The target was a bacterial YlxR domain-containing protein, and the sequence used may represent a single domain of it. Its binding site spanned strand, helix and loop residues, combining exposed methionines with several positively charged arginines.

Target sequence: MKVKKIPLRMCTGCMEMKPKKELIRVVRSQDGEVSMDLTGKKSGRGAYICKDIECLEKAFKTKRLSRNLDAVIDEEIYNRLREEIINE

Starting nanobody (VHH): EVQLVESGGGVVQPGGSLRLSCAASGFTISDYDTSWVRQAPGKGPEWVSSIDRKGGDTMYADSVKGRFTISRDNSKNTLYLQMNSLRPEDTALYYCAKDSPGGGELDRSSQGTLVTVSS

The two are predicted to dock like this:
């Protein structure tokens, strides 16, 4: 069967299971750097969020993003991720 | 050779209790965030509860808060879900999932255990 089922992932913000294509992956690299994984190819620990500023904010404020990435997410990193969601 | 085997489901009346177990093999359960997910007949999967790998912090869906308790026993490599005050809407196939390094992966990789709550 060539029609693929879209894998579901859970948004760290709203905690709903959604098609992976509707989510943005955030990755902590081996070096500890946190960034968006726009290609799906970055190695490291990841977390998914909706393409929605409210979900990013919720994931940050509840500490779920830092917990899932095993990383400290300070204000500077949060603001950079926020800008990446706003940009096309 | 990663395996998750759920047990403890059954038929119970409203207001009853069940304790689900999820025995893990092929990996150490405390190295991963682990979750319970349920899927009612004809519906999509619904996240129920998670326990984080580090401090054992727990999270619950609003629909089960105060009634369900997630826990784990690292010496038995087993995840648990204590379900109290069960309601008919809790009827579902329950399965456990380990989160992958890619994050958020809660797809079913096991048979699950069926919980039926009915009079």
């Amino acid at each position: 069967m060539k029609v693929k089922k879209i894998p579901l992932r859970m948004c760290t913000g709203c905690m709903e299971m959604k098609p992976k294509k509707e989510l943005i992956r955030v990755v902590r690299s081996q070096d500890g750097e946190v960034s968006m994984d726009l290609t799906g190819k970055k190695s490291g620990r990841g977390a998914y969020i909706c393409k929605d500023i409210e979900c990013l904010e919720k994931a940050f404020k509840t500490k779920r993003l830092s917990r899932n990435l095993d990383a400290v997410i300070d204000e500077e990193i949060y603001n950079r991720l926020r800008e990446e969601i706003i940009n096309e | 050779e990663v395996q998750l085997v759920e047990s403890g489901g059954g038929v119970v009346q409203p207001g009853g209790s069940l304790r689900l177990s999820c025995a893990a093999s092929g990996f150490t359960i405390s190295d991963y965030d682990t979750s319970w997910v349920r899927q009612a007949p004809g519906k999509g999967p619904e996240w129920v509860s998670s326990i984080d790998r580090k401090g054992g912090d727990t999270m619950y869906a609003d629909s089960v808060k105060g009634r369900f308790t997630i826990s784990r026993d690292n010496s038995k490599n087993t995840l648990y879900l204590q379900m109290n005050s069960l309601r008919p809407e809790d009827t579902a196939l329950y399965y456990c999932a380990k989160d992958s390094p890619g994050g958020g992966e809660l797809d079913r990789s096991s048979q699950g255990t069926l919980v039926t709550v009915s009079s």

Both chains were numbered sequentially, without an antibody numbering scheme. All structures and binding outcomes described here were computed, and none was measured.

Initially, the binder's third complementarity-determining region (CDR3) formed backbone hydrogen bonds with target M10 and G46, while binder P45, W47 and L106 lay against the nonpolar patch of target L8, M10, M15 and M17. Binder K54 and D107 formed salt bridges with target D70 and R9, respectively. Each design introduced one or more swaps into the best binder so far, termed the baseline, and was compared with it.

## Design 1

G102→Y + G103→D altered adjacent CDR3 glycines. The backbone of G102 had hydrogen-bonded to target R25, and G103 had only grazed target R9, G46 and Y48. Predicted affinity was lower. The variant could not be placed reliably on the target, so no contacts were available to explain the loss.

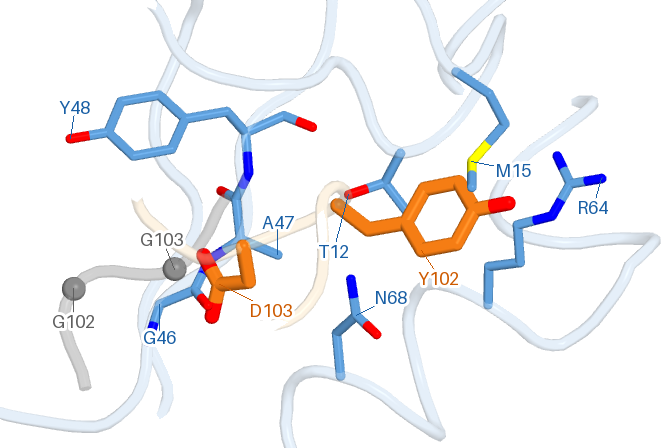
G102→Y + G103→D is overlaid on the baseline pose, with the old residues in gray, the new side chains in orange and target residues, including G46, A47 and Y48, in blue. Only one of the repeated predictions is pictured each time, with dashes for its possible hydrogen bonds; the discussion ignores those that don't recur across predictions.

## Design 2

G102→A added just a methyl group to the residue whose backbone bonded to target R25. This swap was expected to hurt considerably, and no dependable binding geometry emerged. Glycine adopts backbone angles that other residues disfavor, so alanine may have restricted the loop without offering a compensating interaction.

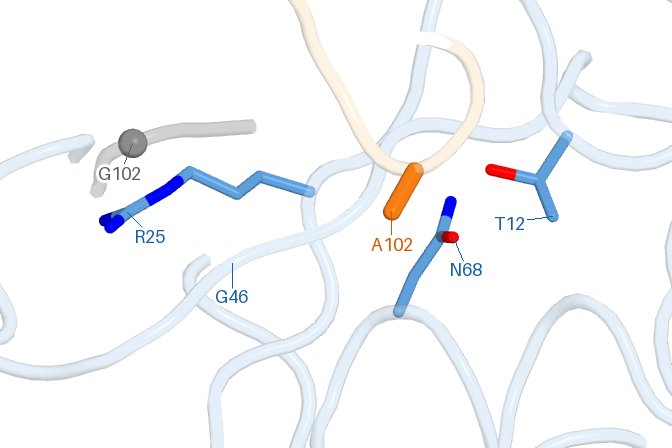
G102→A is superimposed on the baseline pose beside target T12, R25, G46 and N68.

## Design 3

The swaps were R53→H + G102→L + G104→P. Binder R53 had sat near the like-charged target R45, while the backbones of G102 and G104 had bonded to target R25 and M10, respectively. Predicted affinity was much lower, and the binder's placement was uncertain. Proline lacks a backbone amide hydrogen and might have disrupted pairing with target M10, but its effect was not isolated.

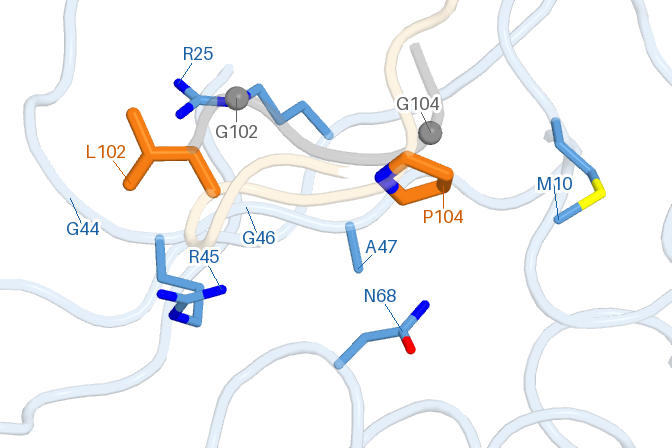
G102→L + G104→P is laid onto the baseline pose near target M10, R25, R45 and G46.

## Design 4

G102→L alone placed a branched, nonpolar side chain at the backbone contact with target R25. It was expected to hurt severely. No reliable complex was obtained, although leucine plausibly cost the loop flexibility while offering little to the nearby positive charge.

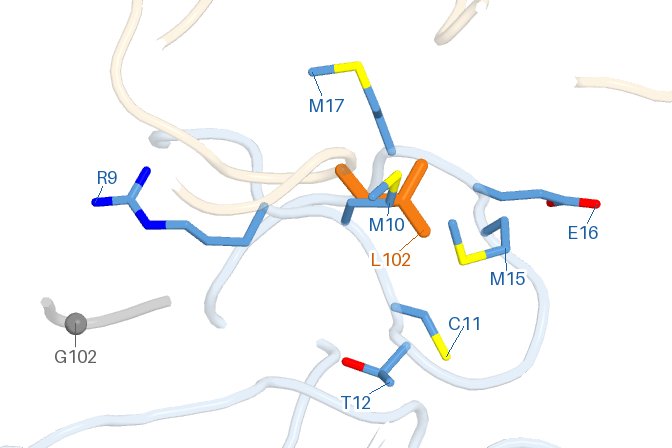
G102→L is overlaid on the baseline pose, with target R9, M10, M15 and M17 among the residues drawn.

## Design 5

G102→L + L106→K changed both the glycine bonded to target R25 and a leucine that had rested against target M10 and M17. The pair gave a much lower predicted affinity and no well-defined pose. Lysine is generally a poor match for a methionine patch, but G102→L had already produced a large loss by itself.

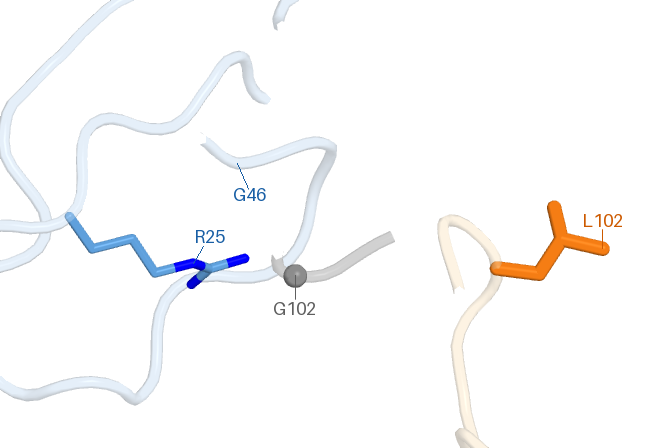
G102→L is shown on the baseline pose with target R25 and G46.

## Design 6

In G102→L + G104→A + L106→R, the original glycines had made backbone hydrogen bonds to target R25 and M10, and the original leucine had contacted target M10 and M17. The combination was expected to hurt greatly. Its binding mode was unresolved, and the presence of G102→L prevented any separate judgment of the other swaps.

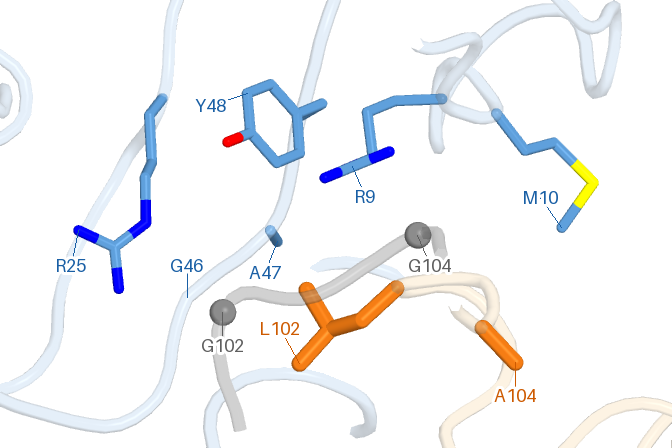
G102→L + G104→A is superimposed on the baseline pose near target R9, M10, R25 and Y48.

## Design 7

G102→F introduced an aromatic ring where the binder backbone met target R25. Predicted affinity was lower, with no trustworthy pose to inspect. The penalty was milder than for alanine or leucine, which argued against side-chain size as the sole cause.

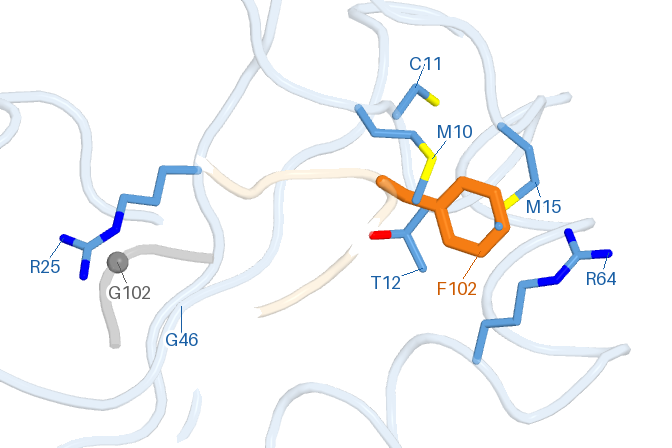
G102→F is laid onto the baseline pose among target residues including M10, T12, R25 and G46.

## Design 8

G102→W replaced the same glycine, the partner of target R25, with the largest side chain. Tryptophan was expected to hurt, and the binder's orientation again remained unsettled. Like phenylalanine, it cost less than the smaller nonpolar residues, for reasons the structures did not reveal. The starting nanobody remained the baseline.

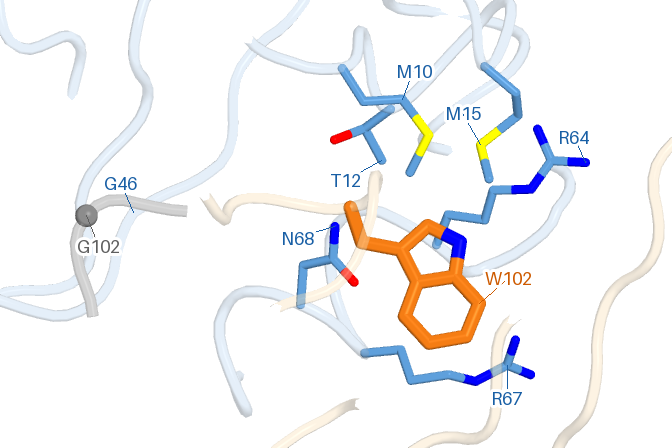
G102→W is overlaid on the baseline pose with target M10, M15, G46 and R64.

## Design 9

D57→Y + G102→E changed a CDR2 aspartate that had only brushed target R67, together with the glycine bonded to target R25. Predicted affinity was higher, and both swaps entered the baseline.

Binder Y57 lay against target R67 and hydrogen-bonded to it. Binder E102 kept the backbone bond to target R25, formed salt bridges with target R9 and K20, packed against target R25 and Y48, and hydrogen-bonded to that tyrosine. Elsewhere, binder D99 gained a salt bridge with target R45. A carboxylate in these basic surroundings may have repaid the loss of glycine as the uncharged replacements had not, although either swap could have driven the gain.

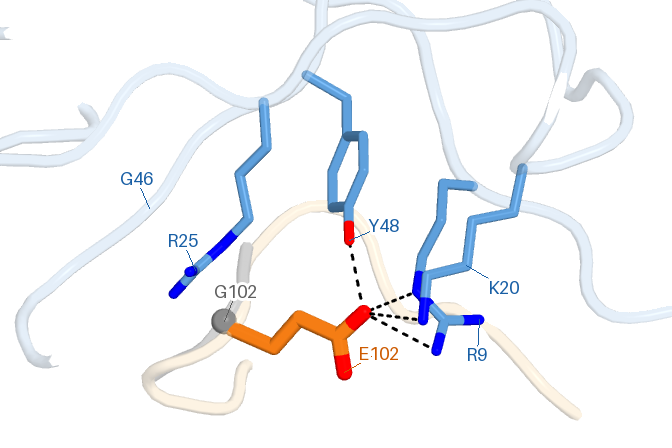
G102→E is shown with target R9, K20, R25, G46 and Y48.

## Design 10

D31→Y + D52→Y + G55→D altered CDR1 and CDR2 residues that had made no persistent contact with the target. Together they were expected to help, and all were carried forward. Binder Y52 packed against target R67 and binder D55 formed a salt bridge with it, while binder Y31 still had no stable partner. Surrounding an arginine with aromatic surface and negative charge was a plausible source of the gain, but the individual contributions were unknown.

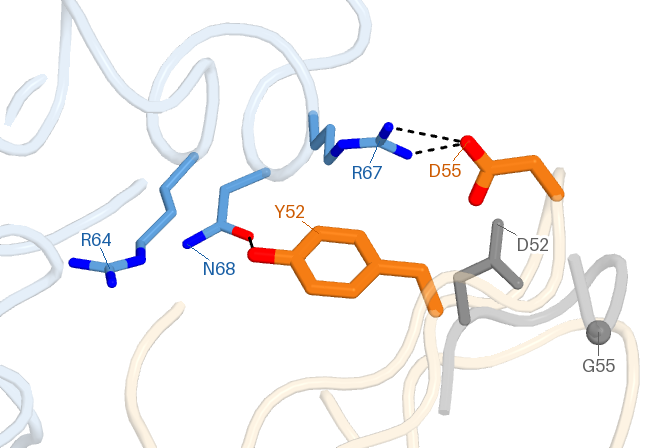
D52→Y + G55→D appears beside target R64, R67 and N68.

## Design 11

The swaps were Y52→D + M59→D + E102→Y. Binder Y52 and M59 had rested on target R67 and R64, respectively, and E102 had engaged target R9, K20, R25 and Y48. Predicted affinity was far lower than for the baseline.

Binder D52 and D59 formed salt bridges with the same arginines their predecessors had touched, whereas Y102 only skimmed target R25, G46 and Y48. The new charge pairs apparently could not offset the combined loss of packing and of the glutamate's interactions.

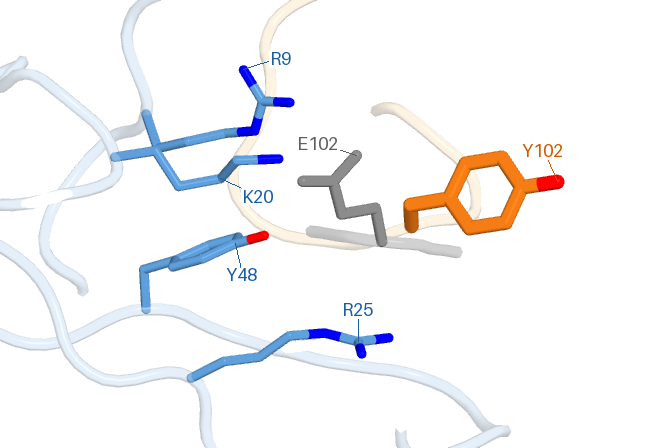
E102→Y is drawn with target R9, K20, R25 and Y48.

## Design 12

R53→Y + E102→D + G104→R involved both CDR2 and CDR3. Binder R53 had formed a salt bridge with target D70 while lying near target R45, E102 had contacted target R9, K20, R25 and Y48, and G104 had paired with the backbone of target M10. The set was expected to hurt substantially.

Binder Y53 and R104 made only marginal contact, and D102 retained just the backbone bond to target R25. Binder D33 gained a salt bridge with target R45, and binder W47 reached target M17. Aspartate may have been too short to replace glutamate, but the losses at the other two positions could also have explained the result.

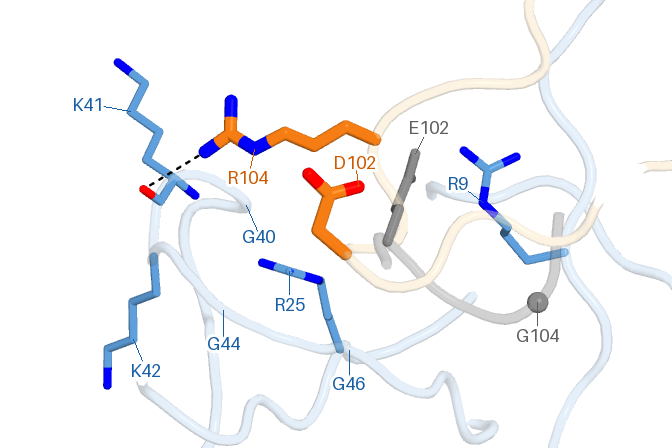
E102→D + G104→R is shown among target residues including R9, R25, K41 and G46.

## Design 13

P101→G removed the ring from a CDR3 residue whose backbone had bonded to that of target G46. The result was a lower predicted affinity. The pose shifted, and the backbone of G101 bonded to target R45 instead. Binder E102 traded its salt bridges with target R9 and K20 for one with target R25 and contacts with target G46, while binder D99 lost its bridge to target R45. Proline's rigidity had probably helped position the neighboring acidic residues.

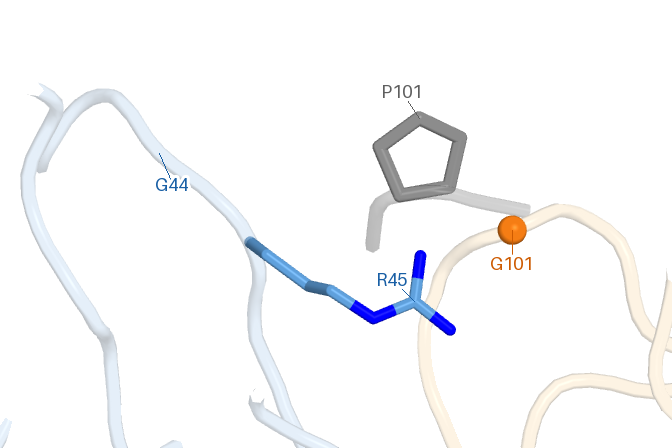
P101→G appears alongside target G44 and R45.

## Design 14

E105→W exchanged a glutamate lying against target R9 for a bulky aromatic residue. The swap was expected to hurt and was not retained. Tryptophan lay against the same arginine, so the contacts did not explain the difference, although losing negative charge beside a basic surface may have mattered.

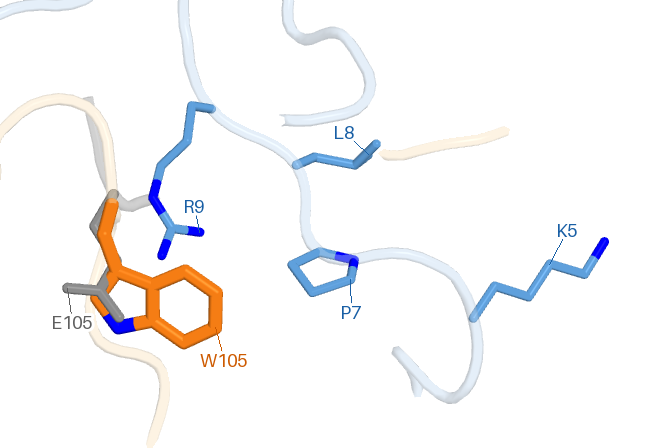
E105→W is drawn with target K5, P7, L8 and R9.

## Design 15

D107→Y replaced an aspartate that, in this baseline, made only glancing contact with target K5, L8 and R9. Predicted affinity was higher, and the variant became the baseline.

Binder Y107 packed along target V3, K4 and K5. The pose shifted, bringing binder V2 and L4 against target V3 and binder V37 against target M17. In exchange, binder P45 left target M17, binder P101 lost its bond to target G46, and binder E102 lost its salt bridge with target R9. The gain belonged to this single swap, probably because the ring gave the target's N-terminal segment a broad surface to lie against.

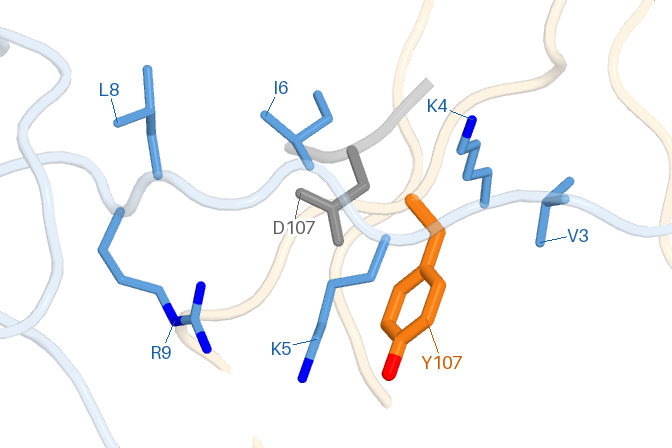
D107→Y is shown with target V3, K4, K5, I6, L8 and R9.

## Design 16

Before M59→V + Y107→M, the binder methionine had contacted target M15 and R64, and the tyrosine had lain along target V3, K4 and K5. These swaps were expected to hurt markedly. Binder V59 scarcely reached target M15 and binder M107 only grazed target I6, although binder D33 gained a salt bridge with target R45. Valine's shorter reach and the missing aromatic ring were both plausible causes of the loss.

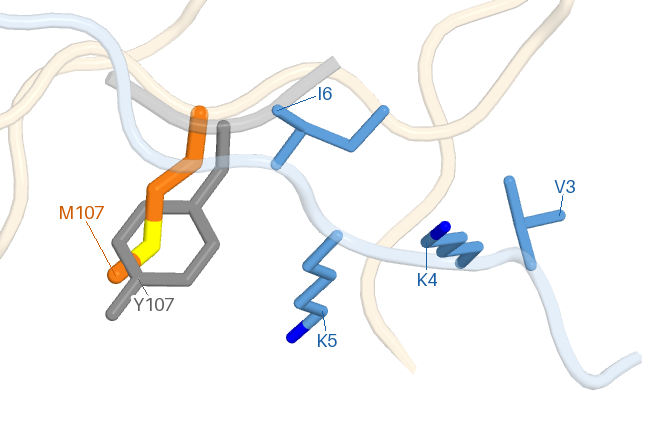
Y107→M appears with target V3, K4, K5 and I6.

## Design 17

Y52→D + R53→Y altered neighboring CDR2 residues. Binder Y52 had packed against target R67 and N68 and hydrogen-bonded to the latter. Binder R53, though close to target R45, had bonded to the backbone of target R67 and formed a salt bridge with target D70. Predicted affinity was much lower.

Binder D52 formed a salt bridge with target R67, but Y53 found no lasting contact. The added charge pair and any relief of repulsion from target R45 seemed insufficient to replace the lost interactions.

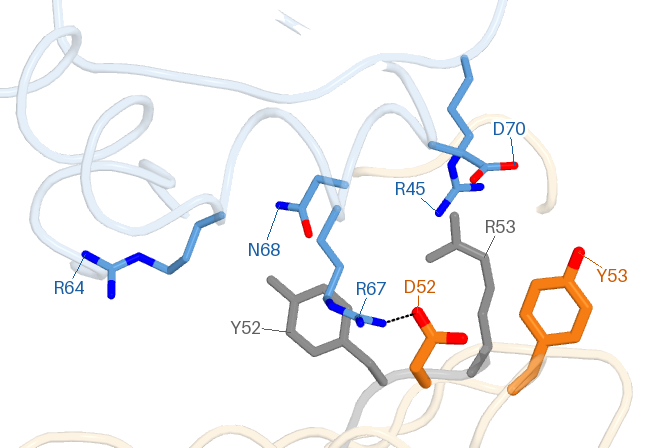
Y52→D + R53→Y is drawn with target R45, R64, R67, N68 and D70.

## The resulting binder

Design 15 was the best overall, carrying D31→Y + D52→Y + G55→D + D57→Y + G102→E + D107→Y. Its predicted affinity was far higher than that of the starting nanobody, and its interface was modelled with moderate confidence.

Final sequence: EVQLVESGGGVVQPGGSLRLSCAASGFTISYYDTSWVRQAPGKGPEWVSSIYRKDGYTMYADSVKGRFTISRDNSKNTLYLQMNSLRPEDTALYYCAKDSPEGGELYRSSQGTLVTVSS

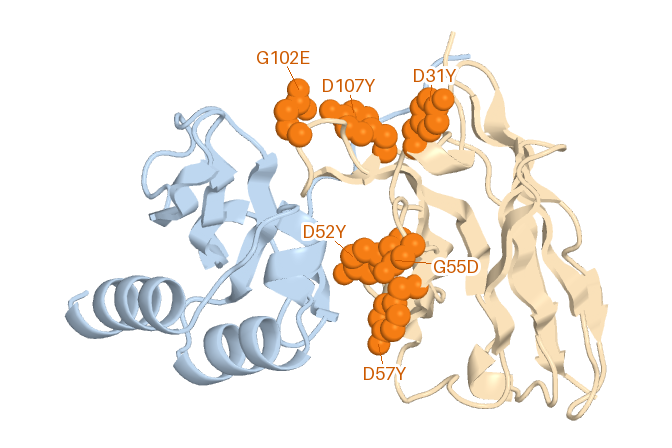
The whole final complex is shown with the target in pale blue, the binder in pale orange and the side chains that differ from the start as orange spheres.

In CDR2, the predictions favored aromatic packing combined with complementary charge: tyrosines at binder positions 52 and 57 and aspartate at 55 around target R67, with binder R53 and K54 paired to target D70. These swaps were supported only in groups, and the accompanying binder Y31 had no evident role. Nonpolar binder residues V37, P45, W47 and M59 covered the patch formed by target L8, M10, M15 and M17.

In CDR3, the predictions favored proline at 101 among acidic residues, with binder D99 facing target R45 and binder E105 facing target R9. Glutamate was the preferred residue at 102, although only a backbone bond to target G46 appeared there in the final pose, leaving its earlier salt bridges in doubt. The clearest individual gain came from tyrosine at 107, which engaged the target's N-terminal segment alongside backbone bonds from binder L106 and R108 to target I6 and K4.

The predictions disfavored nonpolar or aromatic residues at binder position 102, glycine at 101 and tryptophan at 105. They also disfavored combinations that removed binder R53 or gave up packing at 52, 59 or 107, even when new salt bridges formed.